# An antibody interface with a DUF1904 protein

The target is a DUF1904 domain-containing protein from Fictibacillus arsenicus.

Target sequence: MPFIRFTGFNRETLEIFAPSLIEKIATIANIQKDTIKLELHKTEPLTQSPPSIEILIFPRDQQTFDSLSSLIYEILSKYGYTNVHIFFQLLSPLLYYKNGVSIDESIYFKKFNS

Starting antibody Fv, with each chain numbered sequentially: VH: EVQLVESGGGLVQPGGSLRLSCAASGFTFSSYDMSWVRQAPGKGPEWVANILQAPSNKHYVDSVKGRFTISRDNAKNSLYLQMNSLRAEDTAVYYCARSTSGGWYLDYWGQGTLVTVSS VL: DIQMTQSPSSLSASVGDRVTVTCRASEFVYKDLNWYQQKPGKAPKVLIYAADRLQSGVPSRFSGSGSGTDFTLTISSLQPEDFATYYCQQDLKIERTFGQGTKLEIK

This is the structural model for those sequences.
């Protein structure tokens, strides 16, 4: 389910490391690769702003967030992005809808645990 | 100083069991992913198992799935490998190794403990 | 399973020589490739990570290059202490795999 939104990044550079990033995020978060949505957000910053990554994700333990953050930082640093701000926005499965139907907790746990 | 010290190796018959331990010191153990890597005589290393910071997130090489169980006790700074239904091909030096969540390379290794499976 | 193939299997060289070892992955591994050195009776030690990044404390005569499937470890001026076996290892997947090794012997 996660949406991963990159702000202040170069498209060409993102495309180089995105497949490696997707592979490793799927492992750490224990999800299927095809559920990960990477997005490049174009903005016009009004102040000096660091590159940032907003991650919309269902709840996880703190160790998973720590691992995801470390992974993303390490990969980005290989490609010259060393001052990146990463933050998580937690979504509820009960408030996430596909085709007008919410994803309940039992469907979420089955997908997450299988 | 990062230190990893393996123990629990020895001689065991096929079908037997052993439990390996790795005592960690010199770093915040709970902040690192841990692996077991083995090396058979005259062969290259083979990664066996790993456990992430989230202890329920475990991975194994196919040849040991269902027989080996990796675990960690962060309060004791200890990593374990329970090895059941041992086979002759499991004979190797077993190393405890560390990686960060962002870098999956193995930056520190212990001295290893020898496991010999022989009838 | 991503198979890693090293070449050559063994190599003899003199102190001061430039030495090159290659590694080929059976699948595209981007830059997720590491190099380890192992001396007899010792555990492996990481030299290079992320294809071309030098681990702290490793002499600058060691360098790595490549991406995708073909990778190279280079020792620019061989020293007597570089007599060892060298392994490449992919870490694109959590199920890491190592090459079979290249034994470097000093003439």
């Amino acid at each position: 389910m996660p949406f991963i939104r990159f702000t202040g990044f170069n498209r060409e550079t993102l495309e180089i490391f995105a497949p490696s990033l997707i592979e490793k995020i799927a492992t750490i978060a224990n999800i299927q690769k095809d559920t990960i949505k990477l997005e490049l957000h174009k903005t016009e910053p009004l102040t000096q702003s660091p590159p940032s990554i907003e991650i919309l994700i269902f709840p996880r333990d703190q160790q998973t967030f720590d691992s995801l953050s470390s992974l993303i930082y390490e990969i980005l640093s290989k490609y010259g992005y060393t001052n990146v701000h990463i933050f998580f926005q937690l979504l509820s499965p009960l408030l996430y809808y596909k085709n007008g139907v919410s994803i309940d907790e039992s469907i979420y746990f089955k997908k997450f645990n299988s | 100083e990062v230190q990893l010290v393996e123990s629990g190796g020895g001689l065991v018959q096929p079908g037997g069991s052993l439990r390996l331990s790795c005592a960690a010191s010199g770093f915040t153990f709970s902040s690192y992913d841990m692996s077991w890597v083995r090396q058979a005589p005259g062969k290259g290393p083979e990664w066996v198992a790993n456990i992430l910071q989230a202890p329920s997130n475990k991975h194994y090489v196919d040849s040991v799935k269902g027989r080996f169980t990796i675990s960690r006790d962060n309060a004791k700074n200890s990593l374990y490998l329970q090895m059941n239904s041992l086979r002759a091909e499991d004979t190797a030096v077993y190393y405890c190794a560390r990686s960060t969540s962002g870098g999956w390379y193995l930056d520190y290794w212990g001295q290893g403990t020898l496991v010999t499976v022989s009838s | 399973d991503i198979q890693m193939t090293q070449s050559p299997s063994s190599l003899s060289a003199s102190v001061g020589d430039r030495v090159t070892v290659t590694c080929r992955a059976s699948e595209f591994v981007y830059k997720d490739l590491n190099w380890y050195q192992q001396k007899p009776g010792k555990a492996p030690k990481v030299l290079i990570y992320a294809a071309d990044r030098l681990q702290s404390g490793v002499p600058s005569r060691f360098s790595g290059s490549g991406s995708g499937t073909d990778f190279t470890l280079t020792i620019s001026s061989l020293q007597p202490e570089d007599f060892a076996t060298y392994y490449c290892q992919q870490d694109l997947k959590i199920e890491r795999t190592f090459g079979q090794g290249t034994k470097l012997e000093i003439k």

All structures and binding effects here are computed estimates that only experiments could confirm.

## Along target Glu74, Lys78 and Glu23

Does mutating heavy glycine 103 to leucine and light arginine 53 to phenylalanine improve binding, or is it a liability? The glycine grazes target Glu74, while the arginine rests on target Lys78 and hydrogen-bonds to its backbone.

Predicted binding improves, making this variant the baseline. Both new side chains pack on Lys78, and the heavy CDR3 loop gains three hydrogen bonds to Glu74. Removing a positive charge beside a lysine may also help.

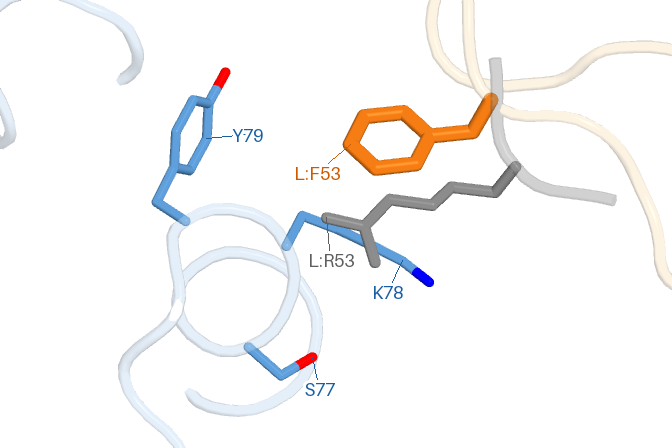
Light arginine 53 to phenylalanine near target Lys78, with the old side chain gray, the new one orange and target residues blue. The close-ups each come from a single predicted structure, whose polar contacts are dashed; the text follows the consensus of the predictions, so the two can differ.

Would you expect heavy asparagine 57 to phenylalanine, with light leucine 92 to lysine, to help engagement? The asparagine hydrogen-bonds to the backbone of target Thr27 and Ile28; the leucine lies against target Ser20 and Glu23.

No, it should hinder engagement severely. No reliable binding arrangement emerges. Phenylalanine cannot make asparagine's side-chain hydrogen bonds, and lysine brings positive charge near target Lys24, so either could be responsible.

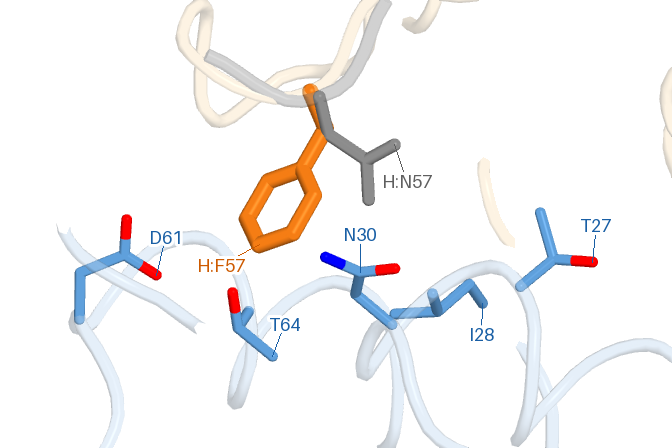
Heavy asparagine 57 to phenylalanine, overlaid on the baseline pose near target Thr27 and Ile28.

What consequence do light leucine 92 to asparagine and light lysine 93 to histidine have? Both original residues pack on target Glu23, where the lysine also forms a salt bridge.

Predicted binding weakens. The asparagine only brushes target Ser20 and Glu23, and the histidine offers a hydrogen bond in place of the salt bridge, probably too little compensation.

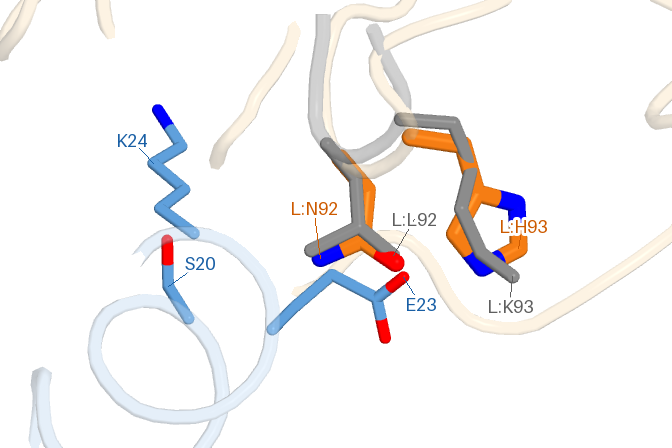
Light leucine 92 to asparagine and lysine 93 to histidine beside target Ser20, Glu23 and Lys24.

## Across the target helices, from Asp66 to Phe17

Should we worry about heavy glutamine 53 to arginine plus light lysine 31 to phenylalanine? The glutamine skims target Gln63, Asp66 and Ser67, and the lysine hardly reaches target Tyr79.

No, predicted binding strengthens, and this becomes the baseline. The arginine forms a salt bridge with Asp66, while the phenylalanine settles against target Phe17 and Ser20. Two marginal contacts become substantial, and either could explain the gain.

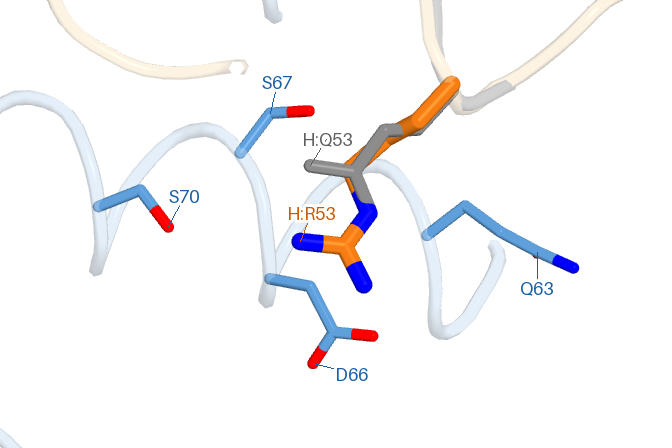
Heavy glutamine 53 to arginine near target Gln63, Asp66 and Ser67.

Does a variant with heavy leucine 103 to tyrosine and light tyrosine 49 to aspartate bind more tightly than the baseline? The leucine contacts target Glu74; the framework tyrosine packs on and hydrogen-bonds to target Lys78.

No, modelled binding is weaker. The new tyrosine reaches both residues and the aspartate pairs with Lys78, but light Phe31 loses its packing on target Phe17 and Ser20. An exposed salt bridge may not repay the lost aromatic contacts.

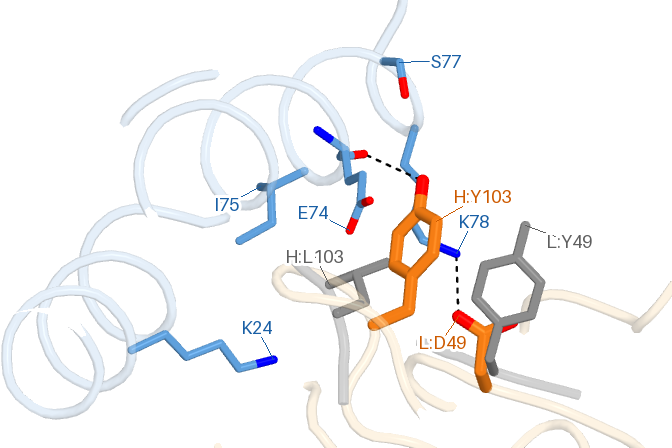
Heavy leucine 103 to tyrosine and light tyrosine 49 to aspartate around target Glu74 and Lys78.

## The CDR3 loops and their neighbors

Are heavy glycine 102 to aspartate and light leucine 92 to aspartate an improvement or a liability? The glycine sits lightly against target Ser70, Leu71 and Glu74; the leucine covers target Ser20 and Glu23.

They are a major predicted liability, leaving no convincing docked structure. Each mutation puts a negative charge beside a target glutamate, so repulsion is plausible.

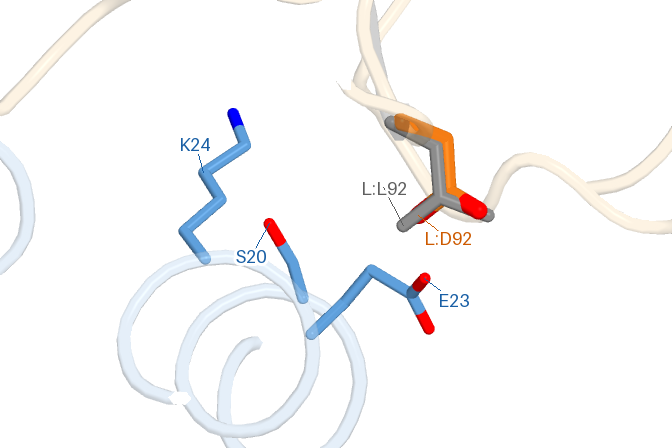
Light leucine 92 to aspartate, overlaid on the baseline pose near target Ser20 and Glu23.

Should heavy serine 101 to arginine and light leucine 92 to tyrosine help engagement? The serine touches target Ser67 and hydrogen-bonds to Ser70, while the leucine again starts on target Ser20 and Glu23.

No, predicted engagement is about the same, so the baseline stays. The tyrosine preserves the packing and adds a backbone hydrogen bond to target Lys24. That may offset an arginine that scarcely meets Ser70 and lost bonds to target Asp66 and Glu74.

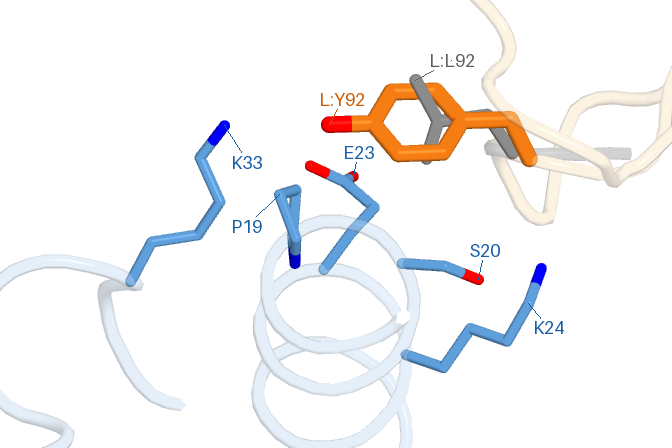
Light leucine 92 to tyrosine beside target Ser20, Glu23 and Lys24.

What follows from mutating both heavy leucine 52 and heavy serine 101 to isoleucine? The leucine rests on target Ile28, and the serine on target Ser67 and Ser70.

Computed binding is essentially unchanged, and neither mutation is kept. Heavy Ile52 preserves the hydrophobic contact, while heavy Ile101 makes only glancing ones. Heavy Arg53 trades its salt bridge for hydrogen bonds to both target serines, which may compensate.

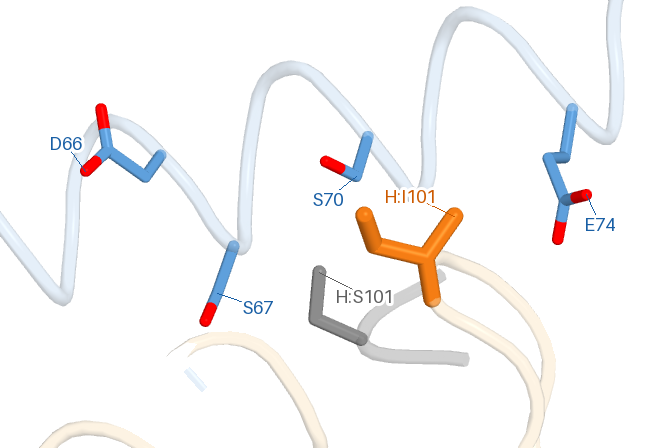
Heavy serine 101 to isoleucine near target Ser67, Ser70 and Glu74.

Is there reason to fear heavy histidine 59 to asparagine with light leucine 92 to valine? The histidine just reaches target Thr27; the leucine packs on target Ser20 and Glu23.

Yes, binding is predicted to worsen. The asparagine finds no lasting contact, and the valine only grazes target Glu23 and Lys24. Valine may be too short for a place where leucine and tyrosine both pack.

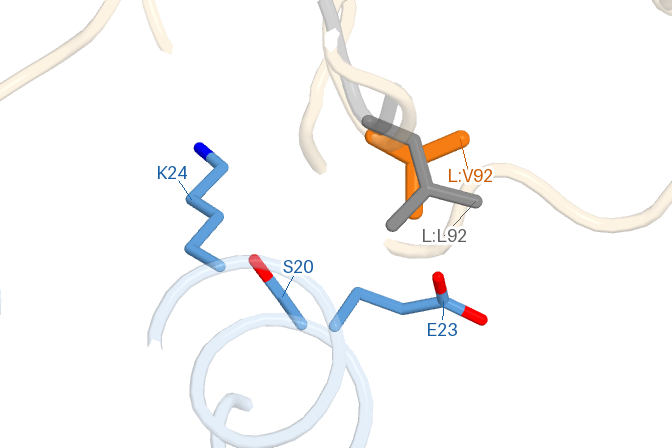
Light leucine 92 to valine beside target Ser20, Glu23 and Lys24.

## Around target Lys24, Ile28 and Lys78

Do heavy asparagine 57 to aspartate and light aspartate 91 to asparagine tighten binding? The heavy asparagine bonds to the backbone of target Thr27 and Ile28, and the light aspartate's backbone bonds to target Lys24.

No, predicted binding is far weaker. Both positions lose their hydrogen bonds, and heavy Leu52 slips off Ile28. Aspartate lacks asparagine's donor group, probably needed for backbone carbonyls, and the light mutation removes a favorable charge near Lys24.

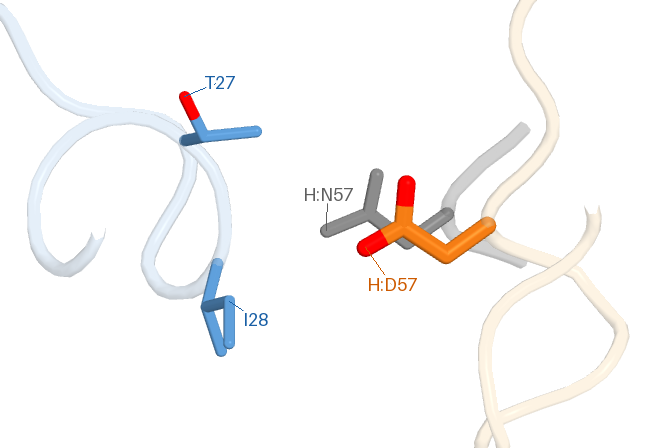
Heavy asparagine 57 to aspartate beside target Thr27 and Ile28.

Does heavy alanine 54 to leucine, with light aspartate 32 to lysine, improve or impair binding? The alanine packs on target Gln63. The aspartate hydrogen-bonds to target Ser20 and forms a salt bridge with Lys24.

Predicted binding suffers badly, and the antibody finds no dependable placement. Lysine likely turns attraction to Lys24 into repulsion, and leucine may crowd Gln63.

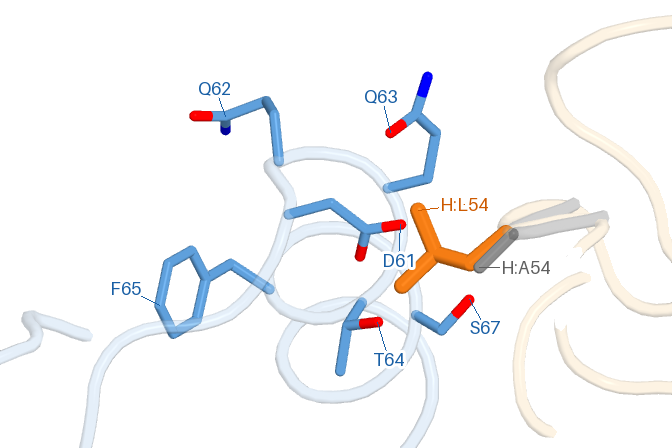
Heavy alanine 54 to leucine, overlaid on the baseline pose near target Gln63 and Thr64.

Would heavy histidine 59 to lysine and light phenylalanine 53 to isoleucine help engagement? The histidine skims target Thr27, and the phenylalanine leans on target Lys78.

Yes, the prediction is that they help, and both join the baseline. The isoleucine still packs on Lys78, while the lysine has no persistent partner. The benefit may be indirect: heavy Trp104 gains packing on target Ile28, and light Phe31 on target Tyr79.

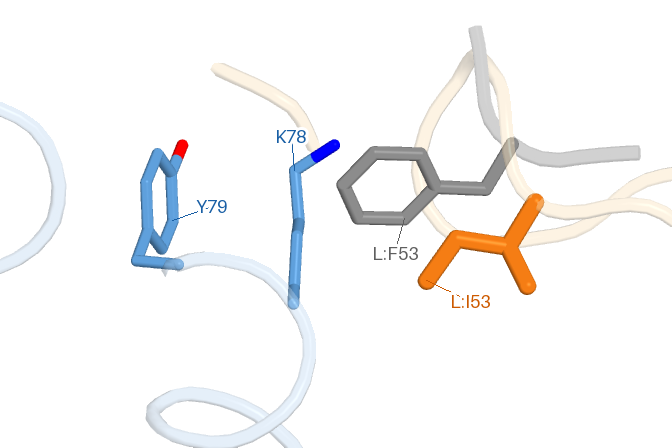
Light phenylalanine 53 to isoleucine beside target Lys78 and Tyr79.

## From target Asp66 to Glu74, and the adjacent helix

What do heavy glycine 102 to histidine and light isoleucine 94 to threonine do to binding? The glycine brushes target Ser67, Ser70, Leu71 and Glu74; the isoleucine packs on target Thr27.

Modelled binding becomes much weaker. The histidine packs on Ser70 and Leu71 and bonds to Glu74, but the threonine nearly leaves Thr27, and contacts with target Ile28 and Asp66 are lost. A side chain replacing this glycine may wedge neighboring loops away.

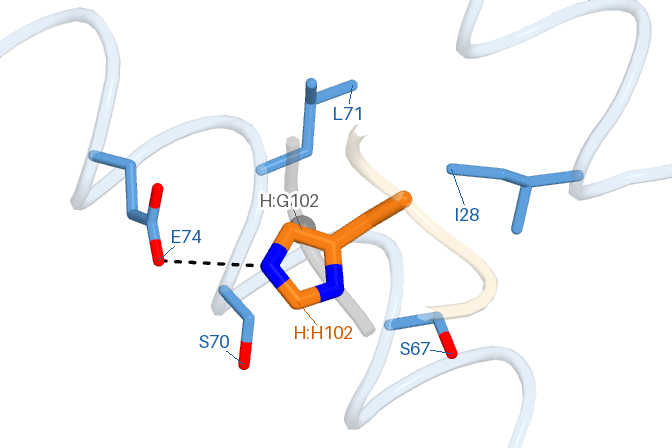
Heavy glycine 102 to histidine among target Ser70, Leu71 and Glu74.

Should heavy arginine 53 to histidine and light aspartate 32 to glutamate worry us? These residues form salt bridges with target Asp66 and Lys24, respectively.

Yes, binding is expected to worsen sharply. The glutamate keeps its partners, but the histidine moves to target Gln63 and Ser67, and heavy Leu52 and Asn57 lose contacts with target Ile28. Either the missing charge pair or glutamate's extra length could shift the fit.

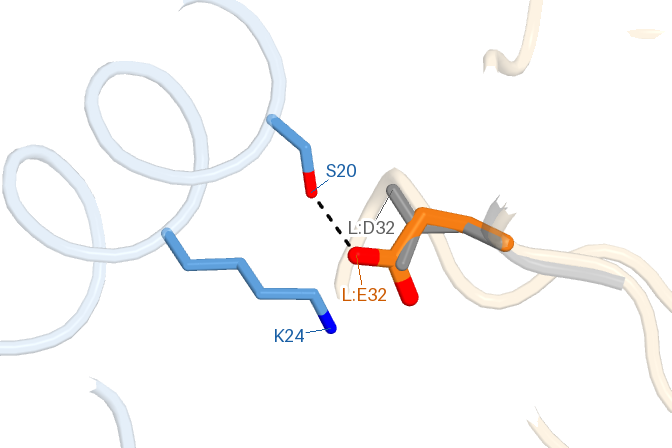
Light aspartate 32 to glutamate beside target Ser20 and Lys24.

Is binding tighter with heavy arginine 53 to glutamine and heavy leucine 103 to serine? The arginine pairs with target Asp66, and the leucine packs on target Lys24 and Glu74.

No, it is predicted to be weaker. The restored glutamine barely reaches Asp66, and the serine hydrogen-bonds to Glu74 without replacing leucine's packing. Both losses probably contribute.

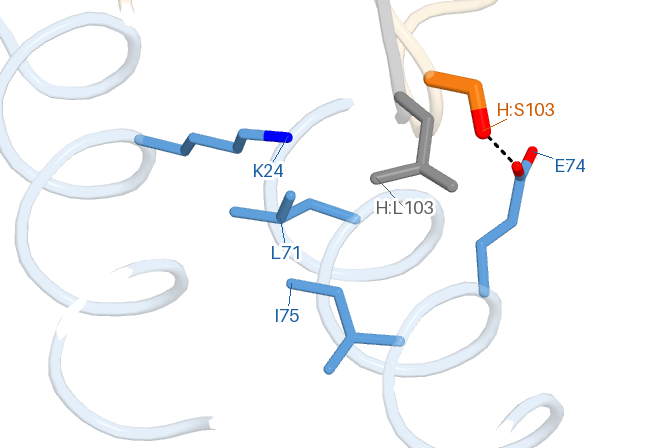
Heavy leucine 103 to serine near target Lys24 and Glu74.

Are heavy leucine 52 to glutamate and light aspartate 91 to asparagine a benefit or a liability? The leucine sits on target Ile28; the aspartate's backbone bonds to target Lys24.

The predicted liability is large. The Lys24 bond survives, but the glutamate hardly touches Ile28, and nearby bonds to target Thr27 and Asp66 disappear. A charge likely suits this hydrophobic spot poorly, though the light mutation also appears in an earlier, much weaker prediction.

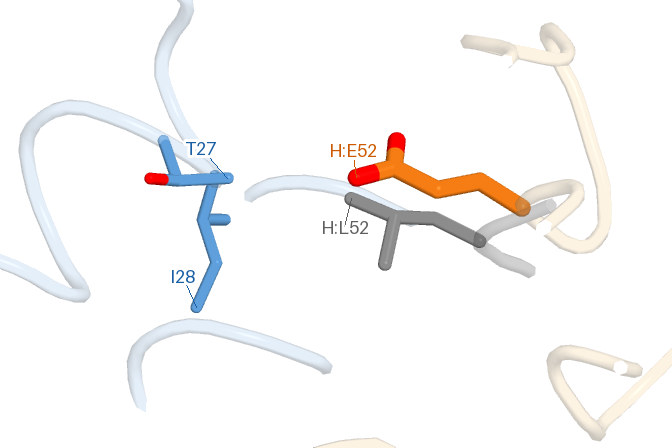
Heavy leucine 52 to glutamate beside target Thr27 and Ile28.

Would you expect heavy arginine 53 to aspartate and heavy tyrosine 105 to serine to help? The arginine forms a salt bridge with target Asp66, and the tyrosine grazes target Glu74.

No, they should greatly hinder engagement, and no credible complex is predicted. The aspartate probably repels Asp66, while losing the tyrosine might loosen its loop.

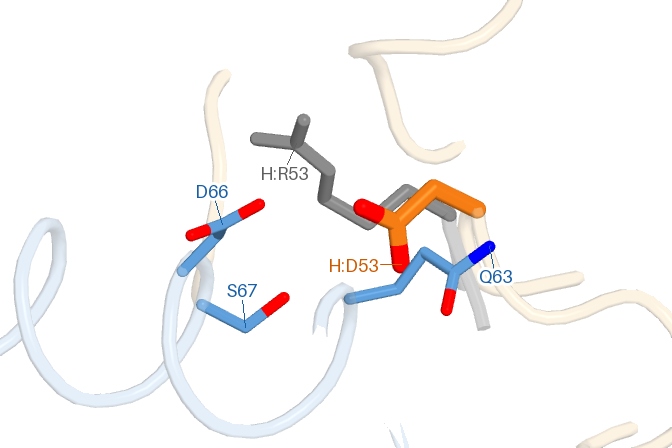
Heavy arginine 53 to aspartate, overlaid on the baseline pose near target Asp66.

## The whole interface

The best design carries heavy Arg53, Lys59 and Leu103 with light Phe31 and Ile53. Its interface is confidently modelled, and its predicted binding is far better than the starting antibody's.

Final sequence: VH: EVQLVESGGGLVQPGGSLRLSCAASGFTFSSYDMSWVRQAPGKGPEWVANILRAPSNKKYVDSVKGRFTISRDNAKNSLYLQMNSLRAEDTAVYYCARSTSGLWYLDYWGQGTLVTVSS VL: DIQMTQSPSSLSASVGDRVTVTCRASEFVYFDLNWYQQKPGKAPKVLIYAADILQSGVPSRFSGSGSGTDFTLTISSLQPEDFATYYCQQDLKIERTFGQGTKLEIK

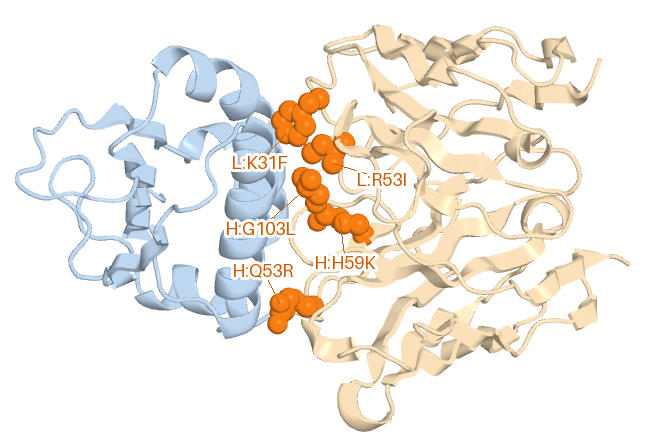
The final complex, with the target pale blue, the binder pale orange and mutated side chains as orange spheres.

Because mutations come in pairs, single-position preferences remain inferences. The predictions favor nonpolar packing across the target's helices: leucine or isoleucine at heavy 52 on Ile28, heavy Leu103 and Trp104 over Lys24, and light Ile53 on Lys78. Light Phe31 supplies an aromatic ring among target Phe17, Ile75 and Tyr79, and light 92 suits a sizable leucine or tyrosine.

They also favor matched polar partners: light Asp32 and Asp91 near target Lys24, light Lys93 at target Glu23, heavy Arg53 near target Asp66, and heavy Asn57 at the target backbone of Thr27 and Ile28. The changes to avoid are facing like charges, shrinking the packing residues or making them polar, and replacing heavy Gly102, where the target seems to leave little room.